# Fitting a minibinder to a bacterial helix-turn-helix protein

A helical surface that mixes greasy and charged side chains poses a double problem: a binder must shield the nonpolar groups from water without leaving the charges stranded. The target here is a helix-turn-helix protein from Eubacteriales, and the binder is a 79-residue miniprotein of four helices.

Target sequence: MNRNCSPSAIGRRIADLRREVGLTQGELAEKADISVVHLSNIELGKKAPGLSTLIRIAEALDVATDWILRANTHGTYAVANEKIGELLDDCTNDEMLSLLRILEEVKNAMRHN

Starting binder: SRVNPLVDFFARLFPDPPAATRAFRELARRLRRISSPAERRRYLIRAIGALLVRELRRRGVSPASIRRVRRAIRRELGA

Predicted structure:
Amino acid sequence: MNRNCSPSAIGRRIADLRREVGLTQGELAEKADISVVHLSNIELGKKAPGLSTLIRIAEALDVATDWILRANTHGTYAVANEKIGELLDDCTNDEMLSLLRILEEVKNAMRHN
Amino acid sequence: SRVNPLVDFFARLFPDPPAATRAFRELARRLRRISSPAERRRYLIRAIGALLVRELRRRGVSPASIRRVRRAIRRELGA
């Protein structure tokens, strides 16, 4: 998992998913078997959830834990996306094909890790 | 232009977006100094390949899988 995932990014993701499902903090806390205060601190980014708490929240929301752990990519990865895009815009077709062939193997390696 | 799925995959692979941005900026700078298309292609593949292998190791990807990725890199360097 991405080691740079911040407590505030995790908390915002949980709050967003909770609202999409239509749950109050109290309802999610009850389903996840944690206190409402604990959930509130997590959503505000004041506290990072431990692994067991994260699993319980993910199960209560009926999502995979990786949906919660994904940081907001537009704020953090948008700058990296721009610079990578500039590099790739300058690539020839031959260069792009070579990179794509390599990345297919990288994607396979990561899926079977 | 729109974000290429390849760009998104690269960006999400690296755990430190500012460091990734610096690495890609430096790579772009060096590529502009290479006039030979064949040398430019080899440099790009070598540089990107090294970054990818380093990150796979950091993620704990198996040595066997890393060897397959290295084999693919060598294949493209020889093309």
């Amino acid at each position: 998992m991405n080691r740079n995932c911040s407590p505030s990014a995790i908390g915002r993701r949980i709050a967003d998913l909770r609202r999409e499902v239509g749950l109050t903090q109290g309802e999610l806390a009850e389903k996840a078997d944690i206190s409402v205060v604990h959930l509130s601190n997590i959503e505000l980014g004041k506290k990072a959830p431990g692994l067991s708490t994260l699993i319980r929240i993910a199960e209560a929301l009926d999502v995979a834990t990786d949906w919660i752990l994904r940081a907001n990519t537009h704020g953090t990865y948008a700058v990296a996306n721009e610079k990578i895009g500039e590099l790739l815009d300058d690539c020839t077709n031959d260069e792009m094909l070579s990179l794509l062939r390599i990345l297919e193997e990288v994607k396979n390696a990561m899926r079977h890790n | 232009s729109r974000v290429n799925p390849l760009v998104d995959f690269f960006a999400r692979l690296f755990p430190d977006p500012p460091a990734a941005t610096r690495a890609f900026r430096e790579l772009a700078r060096r590529l502009r100094r290479i006039s030979s298309p064949a040398e430019r292609r080899r440099y790009l593949i070598r540089a990107i390949g090294a970054l990818l292998v380093r990150e796979l190791r950091r993620r704990g990807v198996s040595p066997a899988s890393i060897r397959r990725v290295r084999r693919a890199i060598r294949r493209e360097l020889g093309a």

Nothing is measured in a laboratory; every structure and outcome is computed. Each trial modifies the reference, the best design so far. Substituted residues always belong to the binder, and the residues they contact belong to the target.

## Trial 1

Helix 1 receives tyrosine in place of Val7 and arginine in place of Phe10. Val7 touches the target's Asn81, Ile84 and Leu88, while Phe10 rests against Ile84 and Leu103. The variant ranks far worse, and no reliable binding arrangement emerges. Extra bulk and a buried charge could each disrupt this largely nonpolar patch.

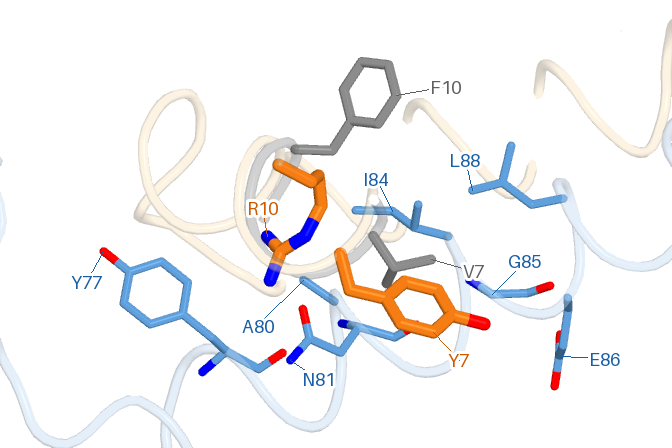
Tyr7 and Arg10, overlaid on the earlier pose near target Asn81, Ile84 and Leu88, with old side chains gray, new ones orange and target residues blue. Dashes in these pictures mark polar contacts in a single prediction; some don't hold up in repeat predictions, and the text doesn't count them.

## Trial 2

This trial puts glutamine in place of Val3, valine in place of Ile48 and arginine in place of Ala72. Val3, in a loop, grazes Asn81; Ile48 in helix 3 meets Leu99; Ala72 in helix 4 meets Glu105. Predicted affinity is essentially unchanged, so the reference stays. The first two positions keep their contacts, and Arg72 additionally reaches Arg101 and Ile102 without evident net benefit.

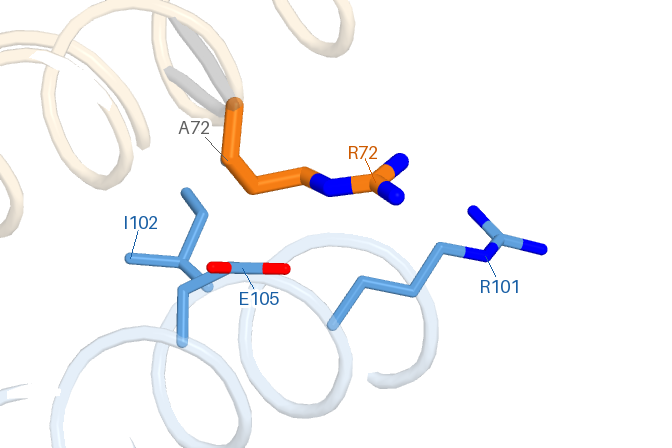
Arginine in place of Ala72, beside target Arg101, Ile102 and Glu105.

## Trial 3

Helix 2 takes alanine in place of Thr21 and aspartate in place of Arg25, and helix 4 takes alanine in place of Ser65. Thr21 touches Lys83, Arg25 holds a like charge near that lysine, and Ser65 touches Ala109.

The design comes out ahead in the prediction and becomes the reference, with all three substitutions. In a shifted pose, Asp25 forms a salt bridge with Lys83, though it lies near the acidic Glu86. Ala21 adds contacts with Val79 and Ala80, and Ala65 stays against Ala109. Turning repulsion into attraction is a plausible cause, but is not tested alone.

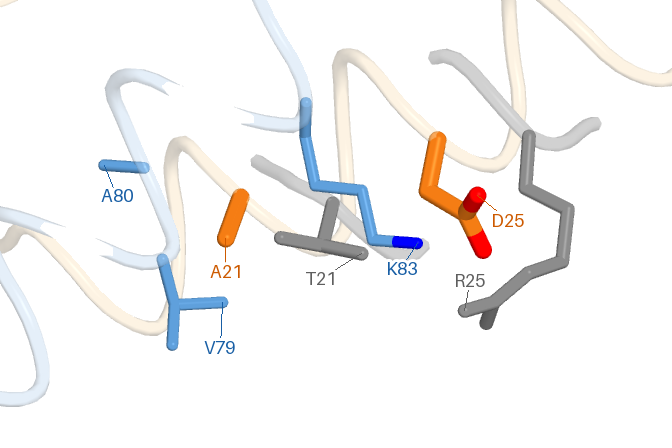
Ala21 and Asp25 in place of threonine and arginine, near target Val79, Ala80 and Lys83.

## Trial 4

The substitutions are tyrosine in place of Phe9, isoleucine in place of Arg32 and phenylalanine in place of Leu52. Phe9 contacts Leu103 and Lys107, Arg32 in helix 2 pairs with Asp90, and Leu52 in helix 3 contacts Leu103 and Val106. Predicted affinity is lower. Phe52 gains Ile102, but Tyr9 loses Lys107 and Ile32 finds no lasting partner. The lost contacts, including the salt bridge, may outweigh the added packing.

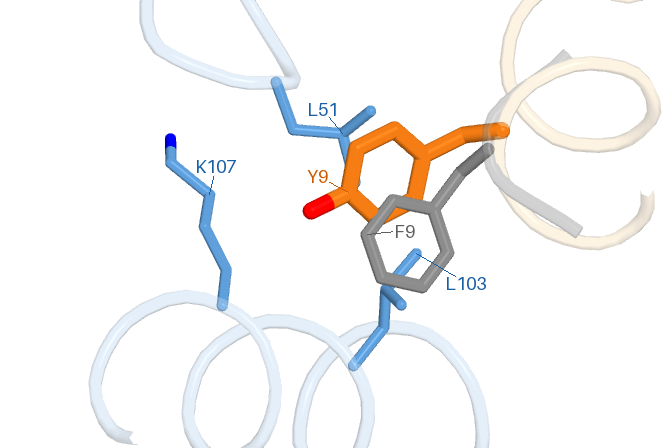
Tyrosine in place of Phe9, near target Leu103 and Lys107.

## Trial 5

Here the binder has tyrosine in place of Phe10, which touches Ile84 and Leu103, and tryptophan in place of Ala28, a helix 2 residue that only brushes Leu87. It ranks worse. Trp28 lies against Leu87, but Tyr10 retains only Ile84. A hydroxyl group may be costly among these hydrocarbons, although the bulky tryptophan could also contribute.

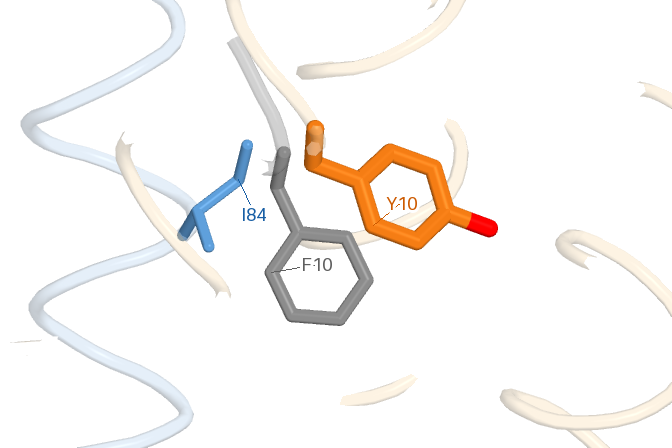
Tyrosine in place of Phe10, beside target Ile84.

## Trial 6

Helix 3 carries methionine in place of both Arg40 and Leu44. Arg40 hydrogen-bonds to the backbone of Asp90 and forms a salt bridge with Glu95; Leu44 nestles against Leu87, Glu95 and Leu99. The pair is predicted to destabilize the complex severely, and the pose becomes uncertain. Methionine cannot replace arginine's polar bonds, and may also fit less snugly than leucine.

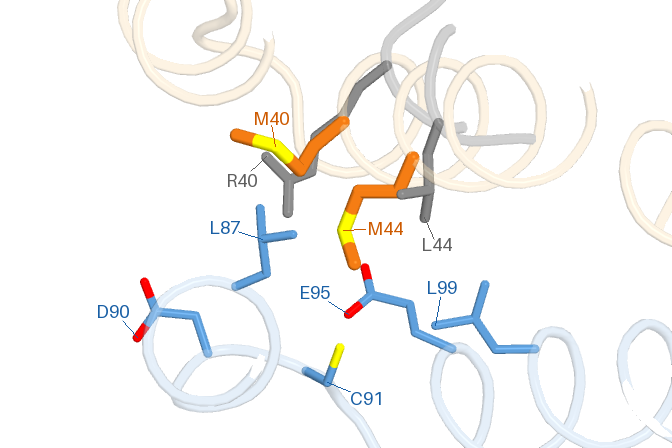
Methionines in place of Arg40 and Leu44, near target Leu87, Asp90, Glu95 and Leu99.

## Trial 7

This variant has asparagine in place of Asp25, methionine in place of Leu27 and glutamine in place of Glu76. Asp25 pairs with Lys83, and its helix 2 neighbor Leu27 touches Leu87. Glu76, in helix 4, pairs with Arg101, hydrogen-bonds to Ser98 and touches Ile102.

The variant comes out behind in the prediction. Packing and the hydrogen bond survive, but both salt bridges disappear. Amides mimic the shape of acids without their charge, which suggests that charge matters at one or both positions.

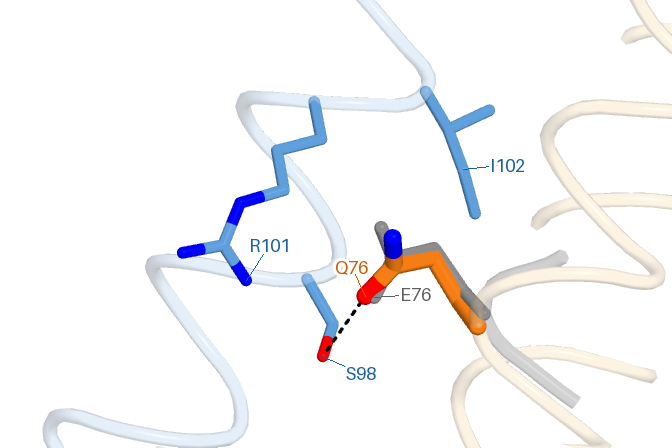
Glutamine in place of Glu76, beside target Ser98, Arg101 and Ile102.

## Trial 8

Leucine stands in place of Pro15, a loop residue that skims Arg70, and tyrosine in place of Leu44, which meets Leu87, Glu95 and Leu99. Predicted affinity is much lower, with no dependable pose. The ring may be too large for leucine's niche, or losing proline may loosen the loop.

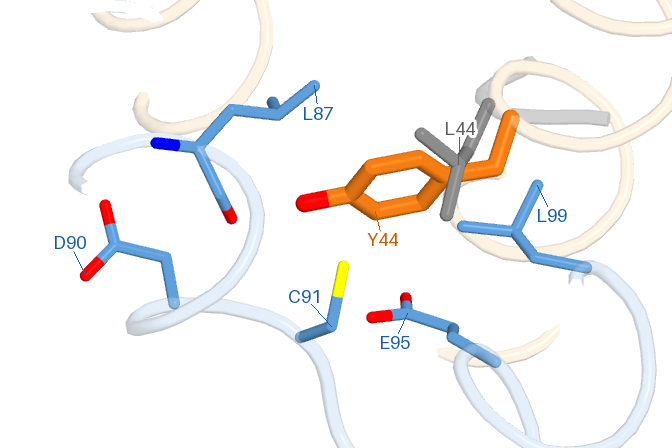
Tyrosine in place of Leu44, overlaid on the earlier pose near target Leu87, Glu95 and Leu99.

## Trial 9

The binder takes glutamine in place of Arg40, glutamate in place of Arg59 and histidine in place of Glu76. Arg40 and Glu76 pair with Glu95 and Arg101, respectively, while Arg59 in helix 3 leans on Met110. The result ranks far worse, and its placement is unresolved. Removing two salt-bridging charges at once is a likely cause, though the reversal at position 59 may add to it.

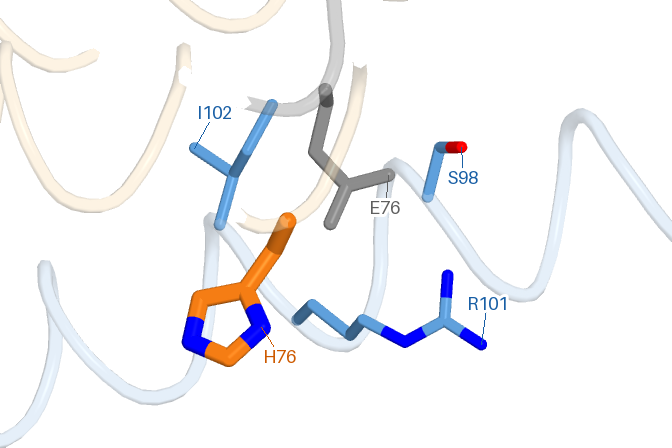
Histidine in place of Glu76, overlaid on the earlier pose near target Ser98, Arg101 and Ile102.

## Trial 10

This trial sets leucine in place of Ala11, which touches Tyr77 from helix 1, and arginine in place of Ala72, which touches Glu105. The substitutions are predicted to stabilize the complex, and both enter the reference.

Leu11 spans Tyr77, Ala80, Asn81 and Ile84, and the binder's Phe10 gains Leu88. Arg72 extends to Ile102 and the like-charged Arg101. Since Arg72 brings no net gain in trial 2, leucine probably supplies the benefit by covering surface that alanine cannot reach.

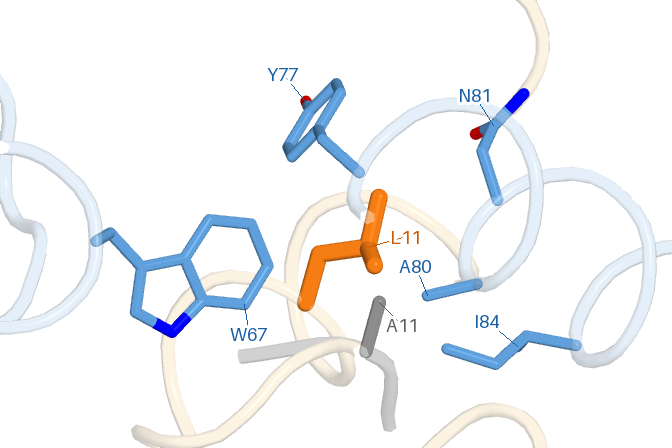
Leucine in place of Ala11, near target Tyr77, Ala80, Asn81 and Ile84.

## Trial 11

The substitutions are methionine in place of Leu11, glutamate in place of Pro17 and glycine in place of Leu44. Leu11 covers the patch around Ala80, Pro17 in helix 2 touches Trp67 and Thr76, and Leu44 meets Leu87, Glu95 and Leu99. The design falls far behind in the prediction, without a trustworthy pose. Glycine could leave a cavity and weaken helix 3, but the other changes may share the blame.

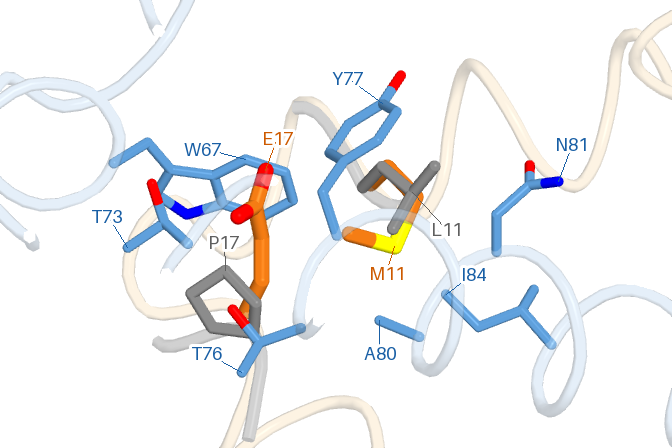
Met11 and Glu17, overlaid on the earlier pose near target Trp67, Thr76, Tyr77 and Ile84.

## Trial 12

Three conservative substitutions put asparagine in place of Asp25, lysine in place of Arg59 and aspartate in place of Glu76. The original residues engage Lys83, Met110 and the Ser98–Arg101 pair, respectively. Predicted affinity is sharply lower, and no credible arrangement is found. Asn25 lacks the charge for a salt bridge, and Asp76 may be too short to reach its partners.

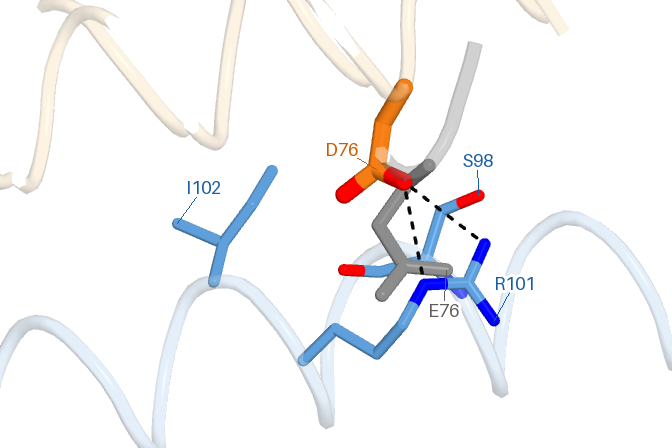
Aspartate in place of Glu76, near target Ser98, Arg101 and Ile102.

## Trial 13

Helix 2 receives arginine in place of Pro17, which touches Trp67 and Thr76, and valine in place of Phe24, which covers Lys83, Ile84 and Leu87. This variant ranks worse. Arg17 makes no persistent contact, Val24 misses Leu87, and helix 1 loses contacts too. Thinner packing along helix 2 may unsettle its neighbor.

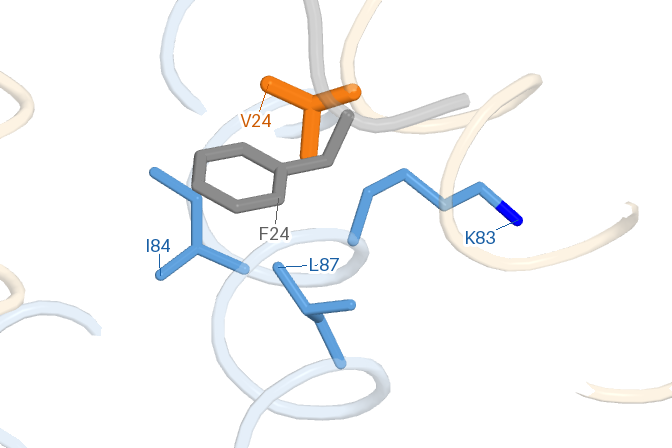
Valine in place of Phe24, near target Lys83, Ile84 and Leu87.

## Trial 14

Tyrosine goes in place of both Leu11, which contacts Tyr77, Ala80, Asn81 and Ile84, and Pro15, which grazes Asp66 and Trp67. The change is predicted to destabilize the complex. Tyr11 keeps only Tyr77 and Ala80, Tyr15 has no steady partner, and helix 2 loses some contacts. A flat ring seems to fit position 11 less well than a branched chain, though the altered loop may matter too.

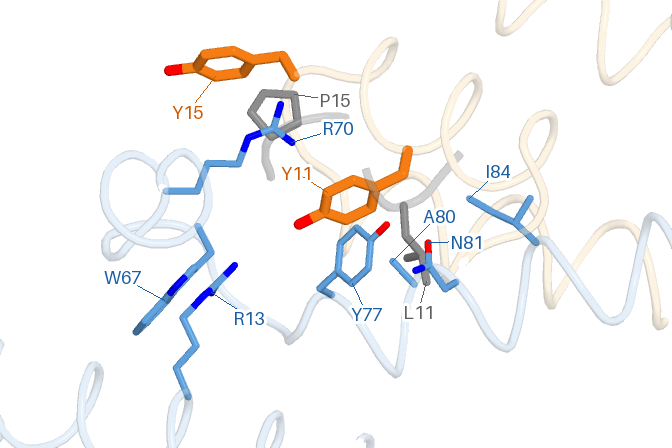
Tyrosines in place of Leu11 and Pro15, near target Trp67, Tyr77, Ala80 and Ile84.

## Trial 15

The binder now has tyrosine in place of both Phe10 and Arg32. Phe10 contacts Ile84, Leu88 and Leu103, while Arg32 is only marginally in touch with Asp90 in this reference. The design ranks far worse. Tyr10 holds only Leu103, and Tyr32 has no stable contact. Together with trials 1 and 5, this suggests that position 10 disfavors polar groups, although it is never varied alone.

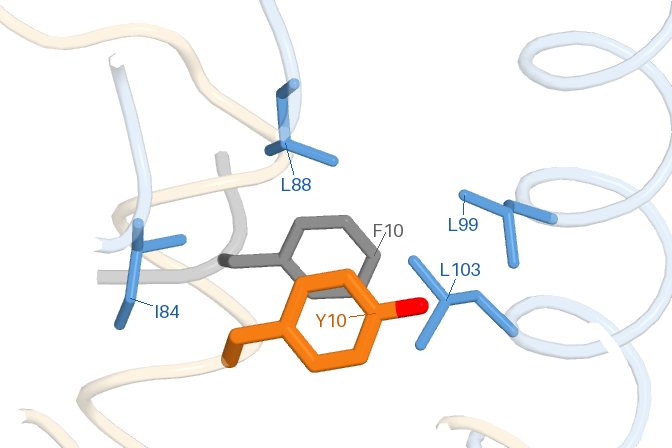
Tyrosine in place of Phe10, near target Ile84, Leu88 and Leu103.

## Trial 16

This trial puts glutamine in place of Val3, which has no regular partner, and valine in place of Leu27, which touches Leu87. Predicted affinity is higher, and both are kept. Gln3 stays clear of the target and Val27 retains Leu87, while the binder's Ala28 gains Leu87 and its Pro17 gains Tyr77. The smaller valine may let helix 2 settle closer, but the contacts offer only a partial explanation.

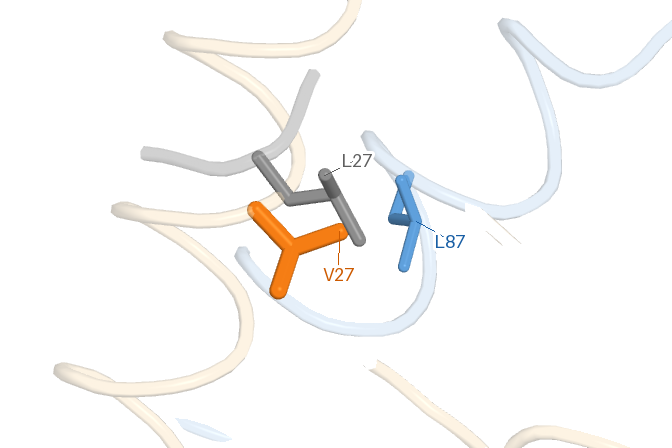
Valine in place of Leu27, beside target Leu87.

## What this target asks of a binder

The best design is that of trial 16, which carries Gln3, Leu11, Ala21, Asp25, Val27, Ala65 and Arg72. It ranks far better than the starting binder, and its interface is predicted with confidence.

Final binder: SRQNPLVDFFLRLFPDPPAAARAFDEVARRLRRISSPAERRRYLIRAIGALLVRELRRRGVSPAAIRRVRRRIRRELGA

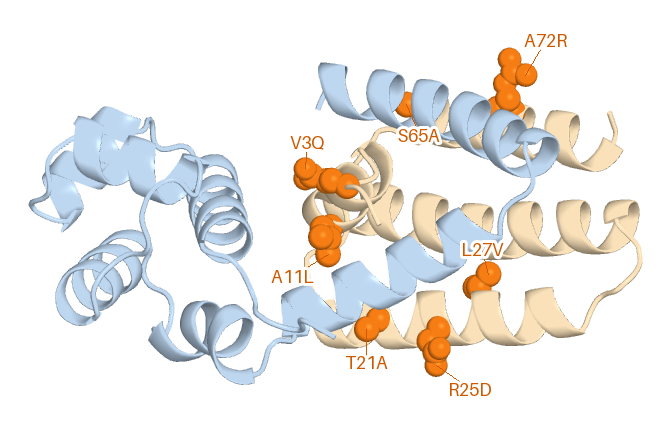
The final complex, with the target pale blue, the binder pale orange and side chains that differ from the start shown as orange spheres.

The predictions favor closely fitted nonpolar side chains over the target's Ile84, Leu87, Leu88, Leu99 and Leu103. On the binder, that means phenylalanine at 10 and 24, leucine at 11 and 44, and a compact valine at 27. Its Leu52 and Leu56 extend the cover to the target's Val106 and Met110.

Around this core, the predictions favor complementary charges: binder Asp25 for target Lys83, Arg40 for Glu95, Glu76 for Arg101 and, less consistently, Arg32 for Asp90.

They disfavor designs that neutralize or shorten these charged side chains, put polar groups at binder position 10, replace Leu44, or remove Pro15 or Pro17. Because substitutions always arrive in groups, each preference remains an inference about predicted binding.